# Substitutions in a nanobody designed against mannan-binding lectin

The target was mannan-binding lectin from Gadoidei, possibly a single domain of it.

Target sequence: MNKNSISTNEEMLHGEFLKSLNGNYRAVFQIDSNLVIYGTTALWHTDTAQTTGVRLVLQDDGNLVMVTHKKSIVWNTETKDKQVSQRMRLTLTDAGYLEITRDGEKIWTSENSKGTKP

Starting nanobody, numbered sequentially along the chain: QVQLVESGGGSVQPGESLRLSCQASGRLISNLVMAWYRQAPGKQRELVARIKTNGGTVYGDSAWGRFTISRDNTRNTVYLQMTSLNVEDTAVYYCNGIEYESSGIVPRGIYWGRGTQVTVSS

The two are predicted to dock like this:
């Protein structure tokens, strides 16, 4: 599957990935629980390898969270808002970064953020 | 050459237990992150359990509380103890190992076994 994005309340499990439309980049939620953007080399990662996260979820509150089976947060973007949206999208761009939009407006990018491990 | 060989699968009734084994060769499991995955017909492969090089463990949602991953470095073997089995646990169970480059970011090798069938039926 060559999708470049996930939408509101969708999730990625271990081994699943997004692929940029130009084919040059992949964002992989690895079986080791790391989230890594690859070009020819690893370009960016959450630094969550060998931790306990099993699910990456784009929540309707605007937050992208990596959680354990007990729903503890291992990593997140800290983009939670009190108002929910049904128009969330996480996209791997053709420039090789991840971007979160809420109702079409960019609210987070991996280009200038590593996210947060609580 | 790295090989992972699963054994211990079979047919059991609901409520019974099974212990799966995964024997590695070509690498020491003490240097690998080891895991069990499973795949039922028509479903995606899912994480059952993982054991890190430091001994820390992770369990998938369907396995939590019922299954235990462990390892024996002297036998170079990883185990999955499954208890309270039900029909939804019917699947092929796969052993997995990951070896990393020195950075710890990029897997240097990802190894899979051929799988062992577990069938739970009354």

All structures were modeled, and every binding effect was predicted rather than measured.

## 1. Ile110→Gln

Ile110, in the binder's CDR3, rested against target Ile31. With glutamine in its place, predicted binding was weaker, and the starting design remained the incumbent. The variant could not be placed reliably on the target, but a polar amide was presumably a poor partner for the hydrophobic side chain of Ile31.

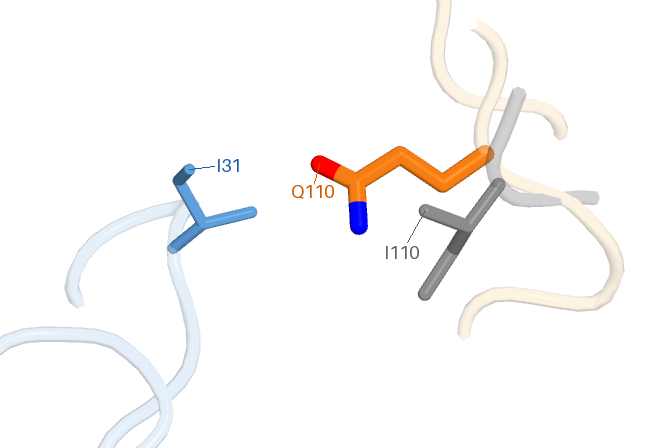
Ile110→Gln beside target Ile31, with the old side chain in gray, the new one in orange and target residues in blue. The close-ups each come from a single predicted structure, whose polar contacts are dashed; a bond that most other predictions lack is treated as absent in the text.

## 2. Tyr100→Trp

Binder Tyr100, in CDR3, hydrogen-bonded to target Asp32 and lay against both Asp32 and Gln50. The predicted effect of tryptophan was negative, so tyrosine stayed. No dependable binding geometry emerged. The larger indole may have been unable to reproduce the fit and hydrogen bond of the phenol.

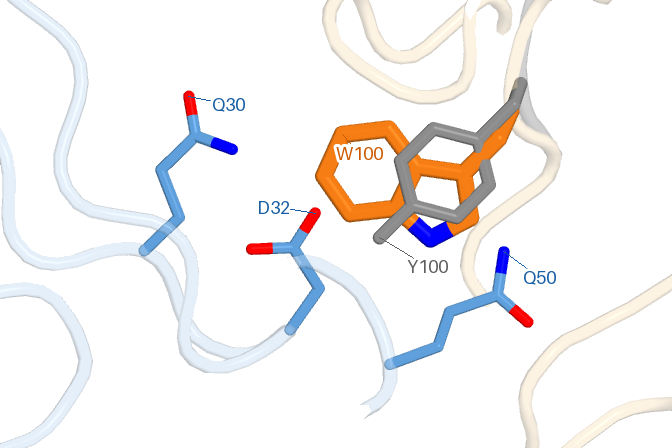
Tyr100→Trp superimposed on the earlier pose, with target Gln30, Asp32 and Gln50.

## 3. Pro107→Glu

Pro107 of CDR3 contacted target Gln30. By the model, the glutamate variant was less likely to bind, and it was dropped. Its position on the target was uncertain. Losing proline may have loosened the loop, and a negative charge near target Asp32 could have added to the cost.

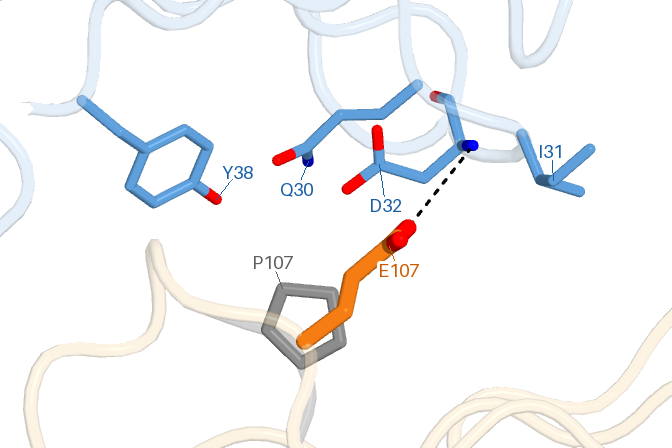
Pro107→Glu with target Gln30, Ile31, Asp32 and Tyr38.

## 4. Ile105→Thr

Ile105 of CDR3 leaned on His45, in a target strand. Threonine left predicted affinity about the same, and the incumbent stood. The new residue still touched His45, suggesting that a smaller, more polar β-branched side chain could serve here.

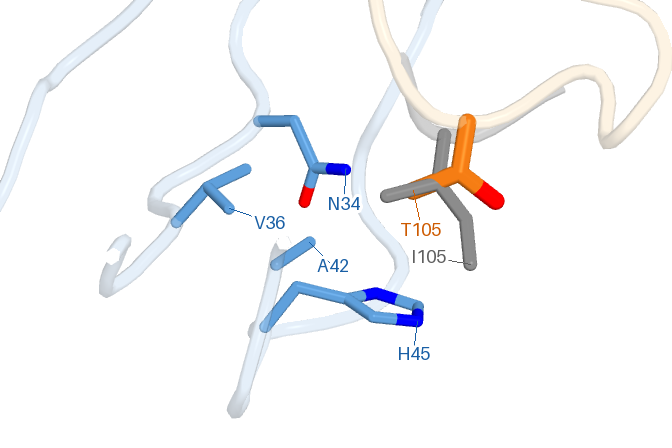
Ile105→Thr with target Asn34, Val36, Ala42 and His45.

## 5. Tyr100→Gln

Glutamine replaced the binder tyrosine that bonded to target Asp32 and touched Gln50. Predicted affinity was lower, and the substitution was discarded. The model gave no trustworthy complex. Although glutamine can donate hydrogen bonds, its flexible chain probably could not stand in for a rigid ring bearing a hydroxyl.

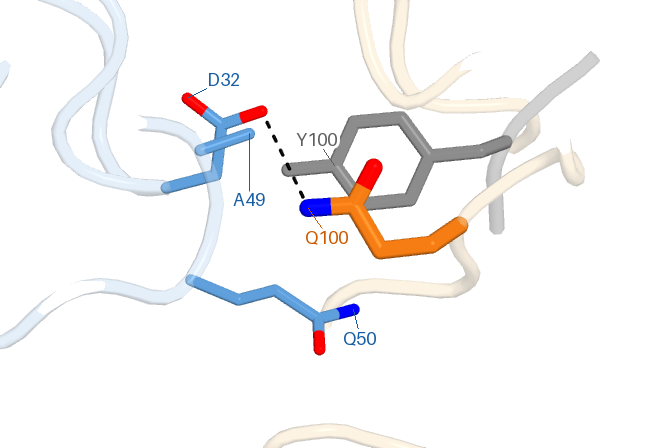
Tyr100→Gln with target Asp32, Ala49 and Gln50.

## 6. Tyr59→Phe

Tyr59, in CDR2, had no consistent contact with the target. Removing its hydroxyl made predicted binding stronger, and this variant became the incumbent.

Phe59 only grazed target Thr52. Elsewhere, binder framework residue Glu46 gained contact with target His69, while binder Arg50 lost its hydrogen bond to the backbone of target Ile31 and binder Ile98 lost its packing against that residue. A small resettling of the interface was possible, but the contacts did not clearly explain the gain.

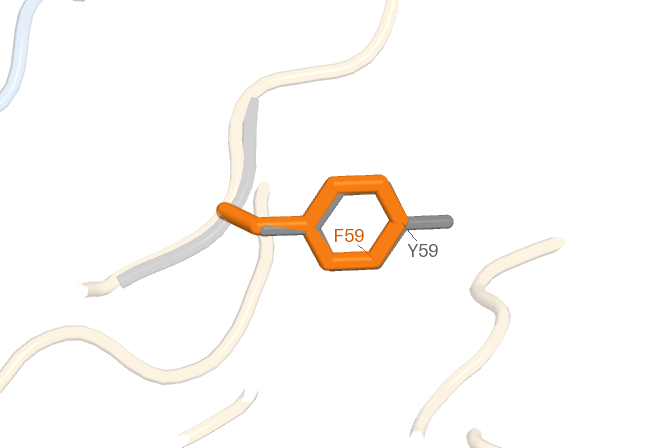
Tyr59→Phe with the old binder superimposed on the new pose and no target residue close enough to draw.

## 7. Ile105→Leu

In the new incumbent, binder Ile105 touched target Val36 and His45. Its isomer leucine had a negative predicted effect and was not kept. Leu105 retained His45 but lost Val36, so moving the branch point away from the backbone probably spoiled the fit against these strands.

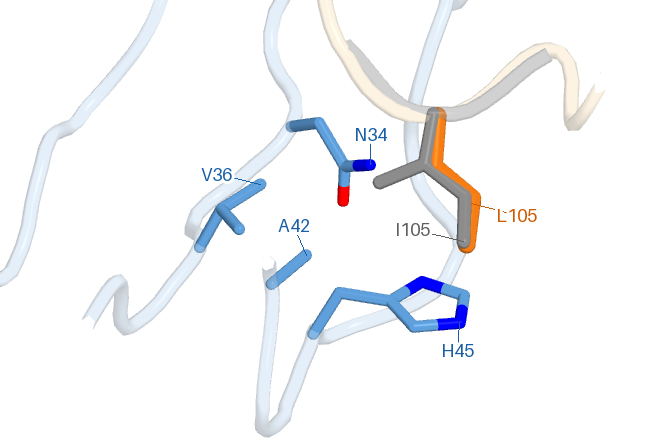
Ile105→Leu with target Asn34, Val36, Ala42 and His45.

## 8. Ile98→Thr

Ile98 of CDR3 made only glancing contact with target Ile31 and Asp32. Predicted binding was much weaker with threonine, and isoleucine was retained. Thr98 had no persistent target contact. So small a contact loss hardly explained the large effect; the hydrophobic isoleucine may also have supported the shape of CDR3.

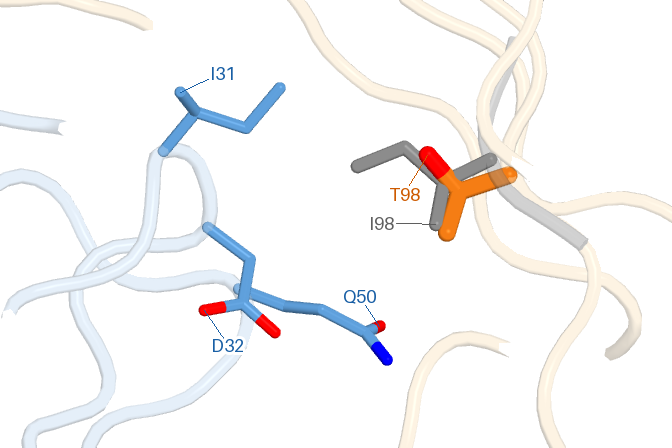
Ile98→Thr with target Ile31, Asp32 and Gln50.

## 9. Val106→Arg

Val106 of CDR3 sat against target Tyr38. The arginine variant was more likely to bind, by the model, and took over as the incumbent, carrying Phe59 with it.

Arg106 kept the Tyr38 contact and hydrogen-bonded to the backbone of target Thr40. Its neighbor Ile105 gained a backbone hydrogen bond to target Gln30 and contact with target Ala42. Arginine probably suited the site because its aliphatic stem could lie on the aromatic ring while its polar tip reached the adjoining loop.

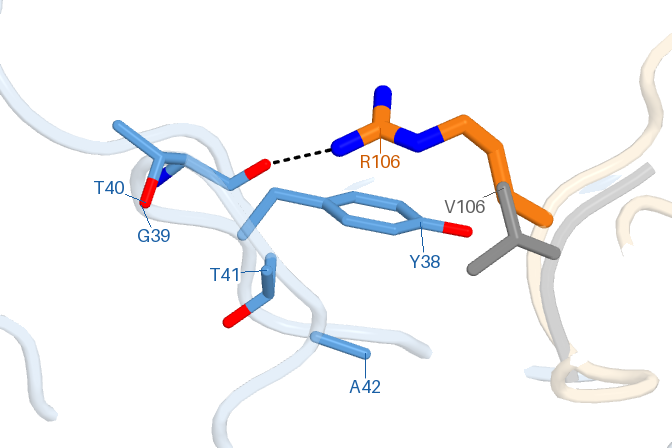
Val106→Arg with target Tyr38, Gly39, Thr40, Thr41 and Ala42.

## 10. Glu101→Asp

Glu101 of CDR3 made no lasting contact with the target. The predicted effect of shortening it to aspartate was neutral, and glutamate stayed. Asp101 likewise found no steady partner, although binder Ile105 lost contact with target His45. Keeping the charge at a noncontacting position probably limited the consequences.

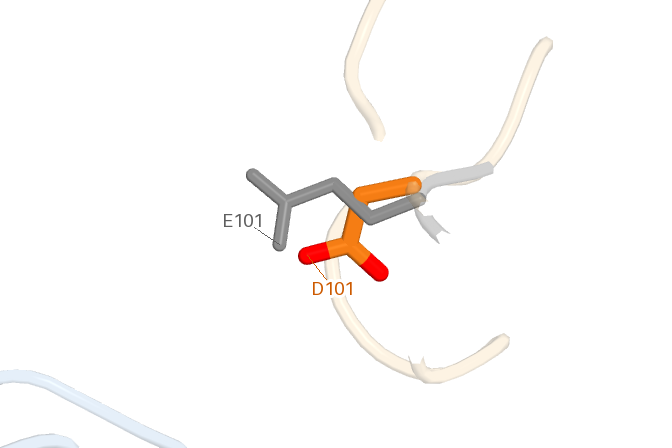
Glu101→Asp, with no target residue near enough to draw.

## 11. Tyr100→Gly

Binder Tyr100 still contacted and hydrogen-bonded to target Asp32 when glycine was substituted for it. Predicted affinity was far lower, leaving the incumbent in place. The variant had no well-defined pose. Removing the side chain presumably sacrificed both interactions and made CDR3 more flexible.

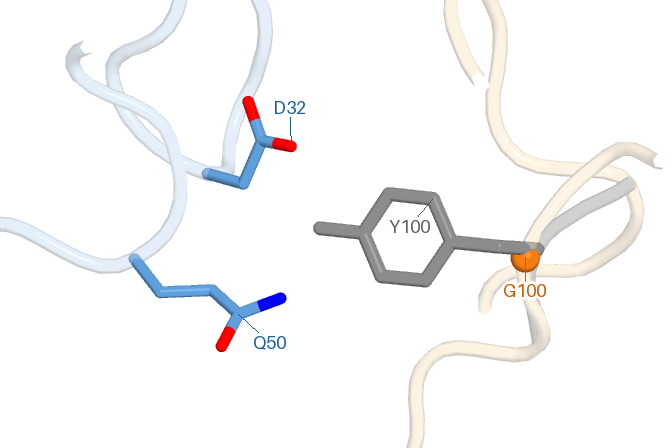
Tyr100→Gly superimposed on the earlier pose, with target Asp32 and Gln50.

## 12. Val33→Ser

Val33, in CDR1, abutted target Gln50. With serine, predicted affinity was higher, and the substitution joined Phe59 and Arg106 in the incumbent.

Ser33 hydrogen-bonded to Gln50, and binder Tyr100 regained contact with the same residue. Binder Arg50 lost a hydrogen bond to the backbone of target Thr51. A small hydroxyl-bearing side chain probably complemented the glutamine amide better than the methyl groups of valine had.

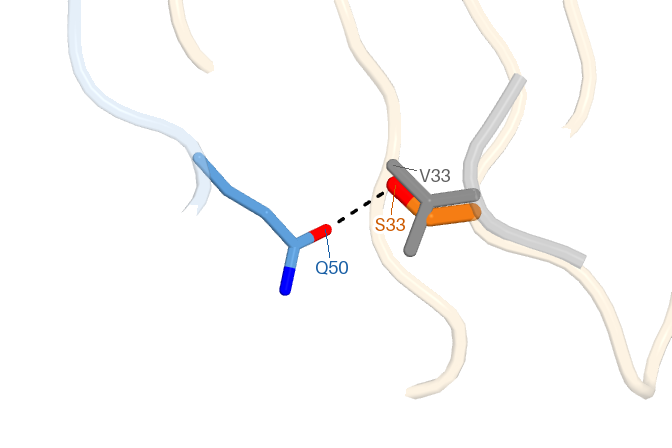
Val33→Ser with target Gln50.

## 13. Ile105→Val

Binder Ile105 lay against target Val36, Ala42 and His45, with its backbone hydrogen-bonded to target Gln30. Predicted binding was essentially unchanged by valine, which was not adopted. Val105 preserved all of these interactions. Together with the threonine and leucine variants, this suggested that β-branching mattered more than size.

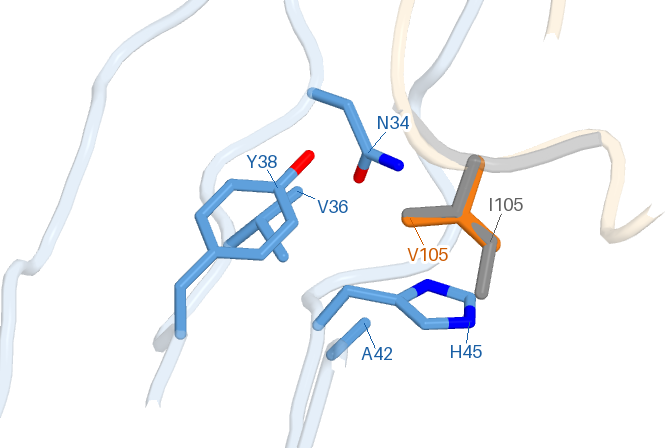
Ile105→Val with target Asn34, Val36, Tyr38, Ala42 and His45.

## 14. Tyr100→Ile

Isoleucine replaced binder Tyr100, which bonded to target Asp32 and rested on Asp32 and Gln50. By the model, the variant was far less likely to bind, and it was set aside. The nanobody took a different pose, with Ile100 against target Leu13 and Arg55. A branched hydrocarbon apparently could not hold the polar site that tyrosine had occupied.

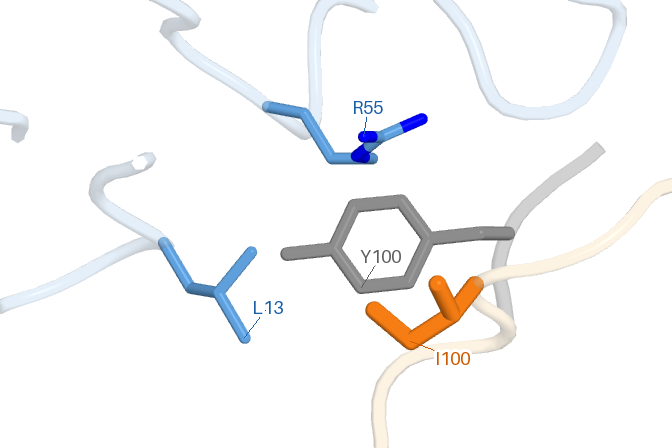
Tyr100→Ile with target Leu13 and Arg55, the old binder superimposed on the new pose.

## 15. Leu32→Tyr

Binder Leu32, in CDR1, had no regular partner on the target. The tyrosine variant was about as likely to bind, by the model, so the incumbent was retained. Tyr32 also stayed out of steady contact, which may explain the tolerance. Binder Ser33 gained packing against target Gln50, and binder Thr53 formed backbone and side-chain hydrogen bonds to it, without a net predicted benefit.

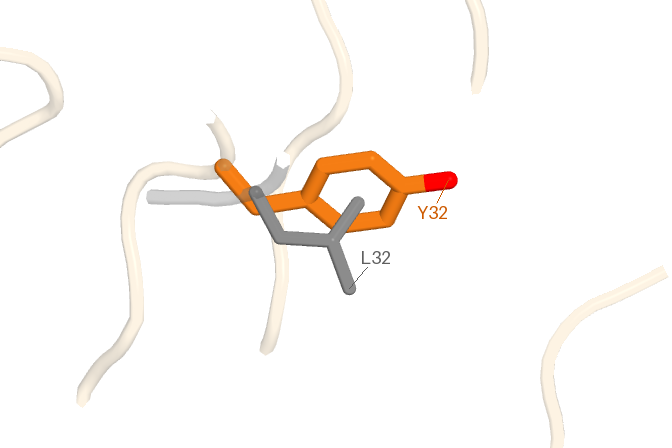
Leu32→Tyr, with no target residue within drawing distance.

## 16. Arg106→Ile

Binder Arg106 lay on target Tyr38 and bonded to the backbone of target Thr40. The predicted effect of isoleucine was negative, and arginine was kept.

Ile106 touched target Val36, Tyr38 and Ala42 but lacked the Thr40 bond. Binder Ile105 lost its bond to target Gln30 and its contacts with Val36 and Ala42. Elsewhere, binder Tyr37 bonded to the backbone of target Ile31, binder Ile98 packed against Ile31, and binder Gln44 met target Leu13. These gains apparently did not offset the interactions lost at binder positions 105 and 106.

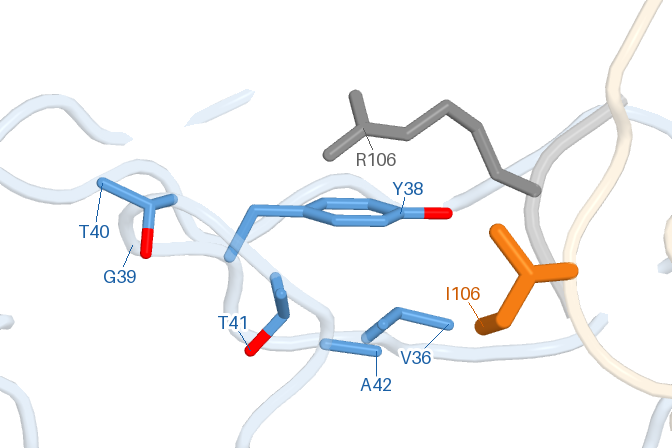
Arg106→Ile with target Val36, Tyr38, Gly39, Thr40, Thr41 and Ala42.

## Final design and interface preferences

The best design combined Val33→Ser, Tyr59→Phe and Val106→Arg. Its predicted binding was far stronger than that of the starting nanobody, and its interface was modeled with confidence.

Final sequence: QVQLVESGGGSVQPGESLRLSCQASGRLISNLSMAWYRQAPGKQRELVARIKTNGGTVFGDSAWGRFTISRDNTRNTVYLQMTSLNVEDTAVYYCNGIEYESSGIRPRGIYWGRGTQVTVSS

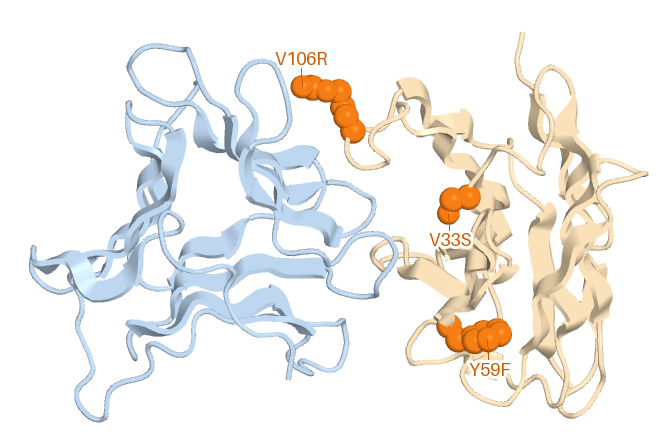
The final complex, with the target in pale blue, the binder in pale orange and the side chains that differ from the start as orange spheres.

The predictions favored a binder that paired packing with hydrogen bonds to the target's loops. In CDR3, this meant tyrosine at position 100 for target Asp32 and Gln50, and arginine at 106 to span target Tyr38 and the Thr40 backbone. A β-branched residue suited binder position 105, beside target Val36, Ala42 and His45, and its backbone joined Pro107 in engaging target Gln30. In CDR1, a small hydrogen-bonding serine at 33 suited target Gln50. Phenylalanine was preferred to tyrosine at binder position 59, for unclear reasons.

Other contacts in the final model were not tested by substitution. Binder Arg50 and Lys52 touched target Gln50, binder Glu46 met target His69, and binder Trp112 lay on target Ile31. Binder Asp61 hydrogen-bonded to target Thr68 and the Lys70 backbone.

On the binder, the predictions disfavored every replacement tried for Tyr100, especially glycine and isoleucine. They also argued against threonine at 98, leucine at 105, isoleucine at 106, glutamate at 107 and glutamine at 110. Polar substitutions improved predicted binding where the new side chain found a hydrogen-bond partner, whereas isoleucines 98 and 110, near target Ile31, were better left hydrophobic.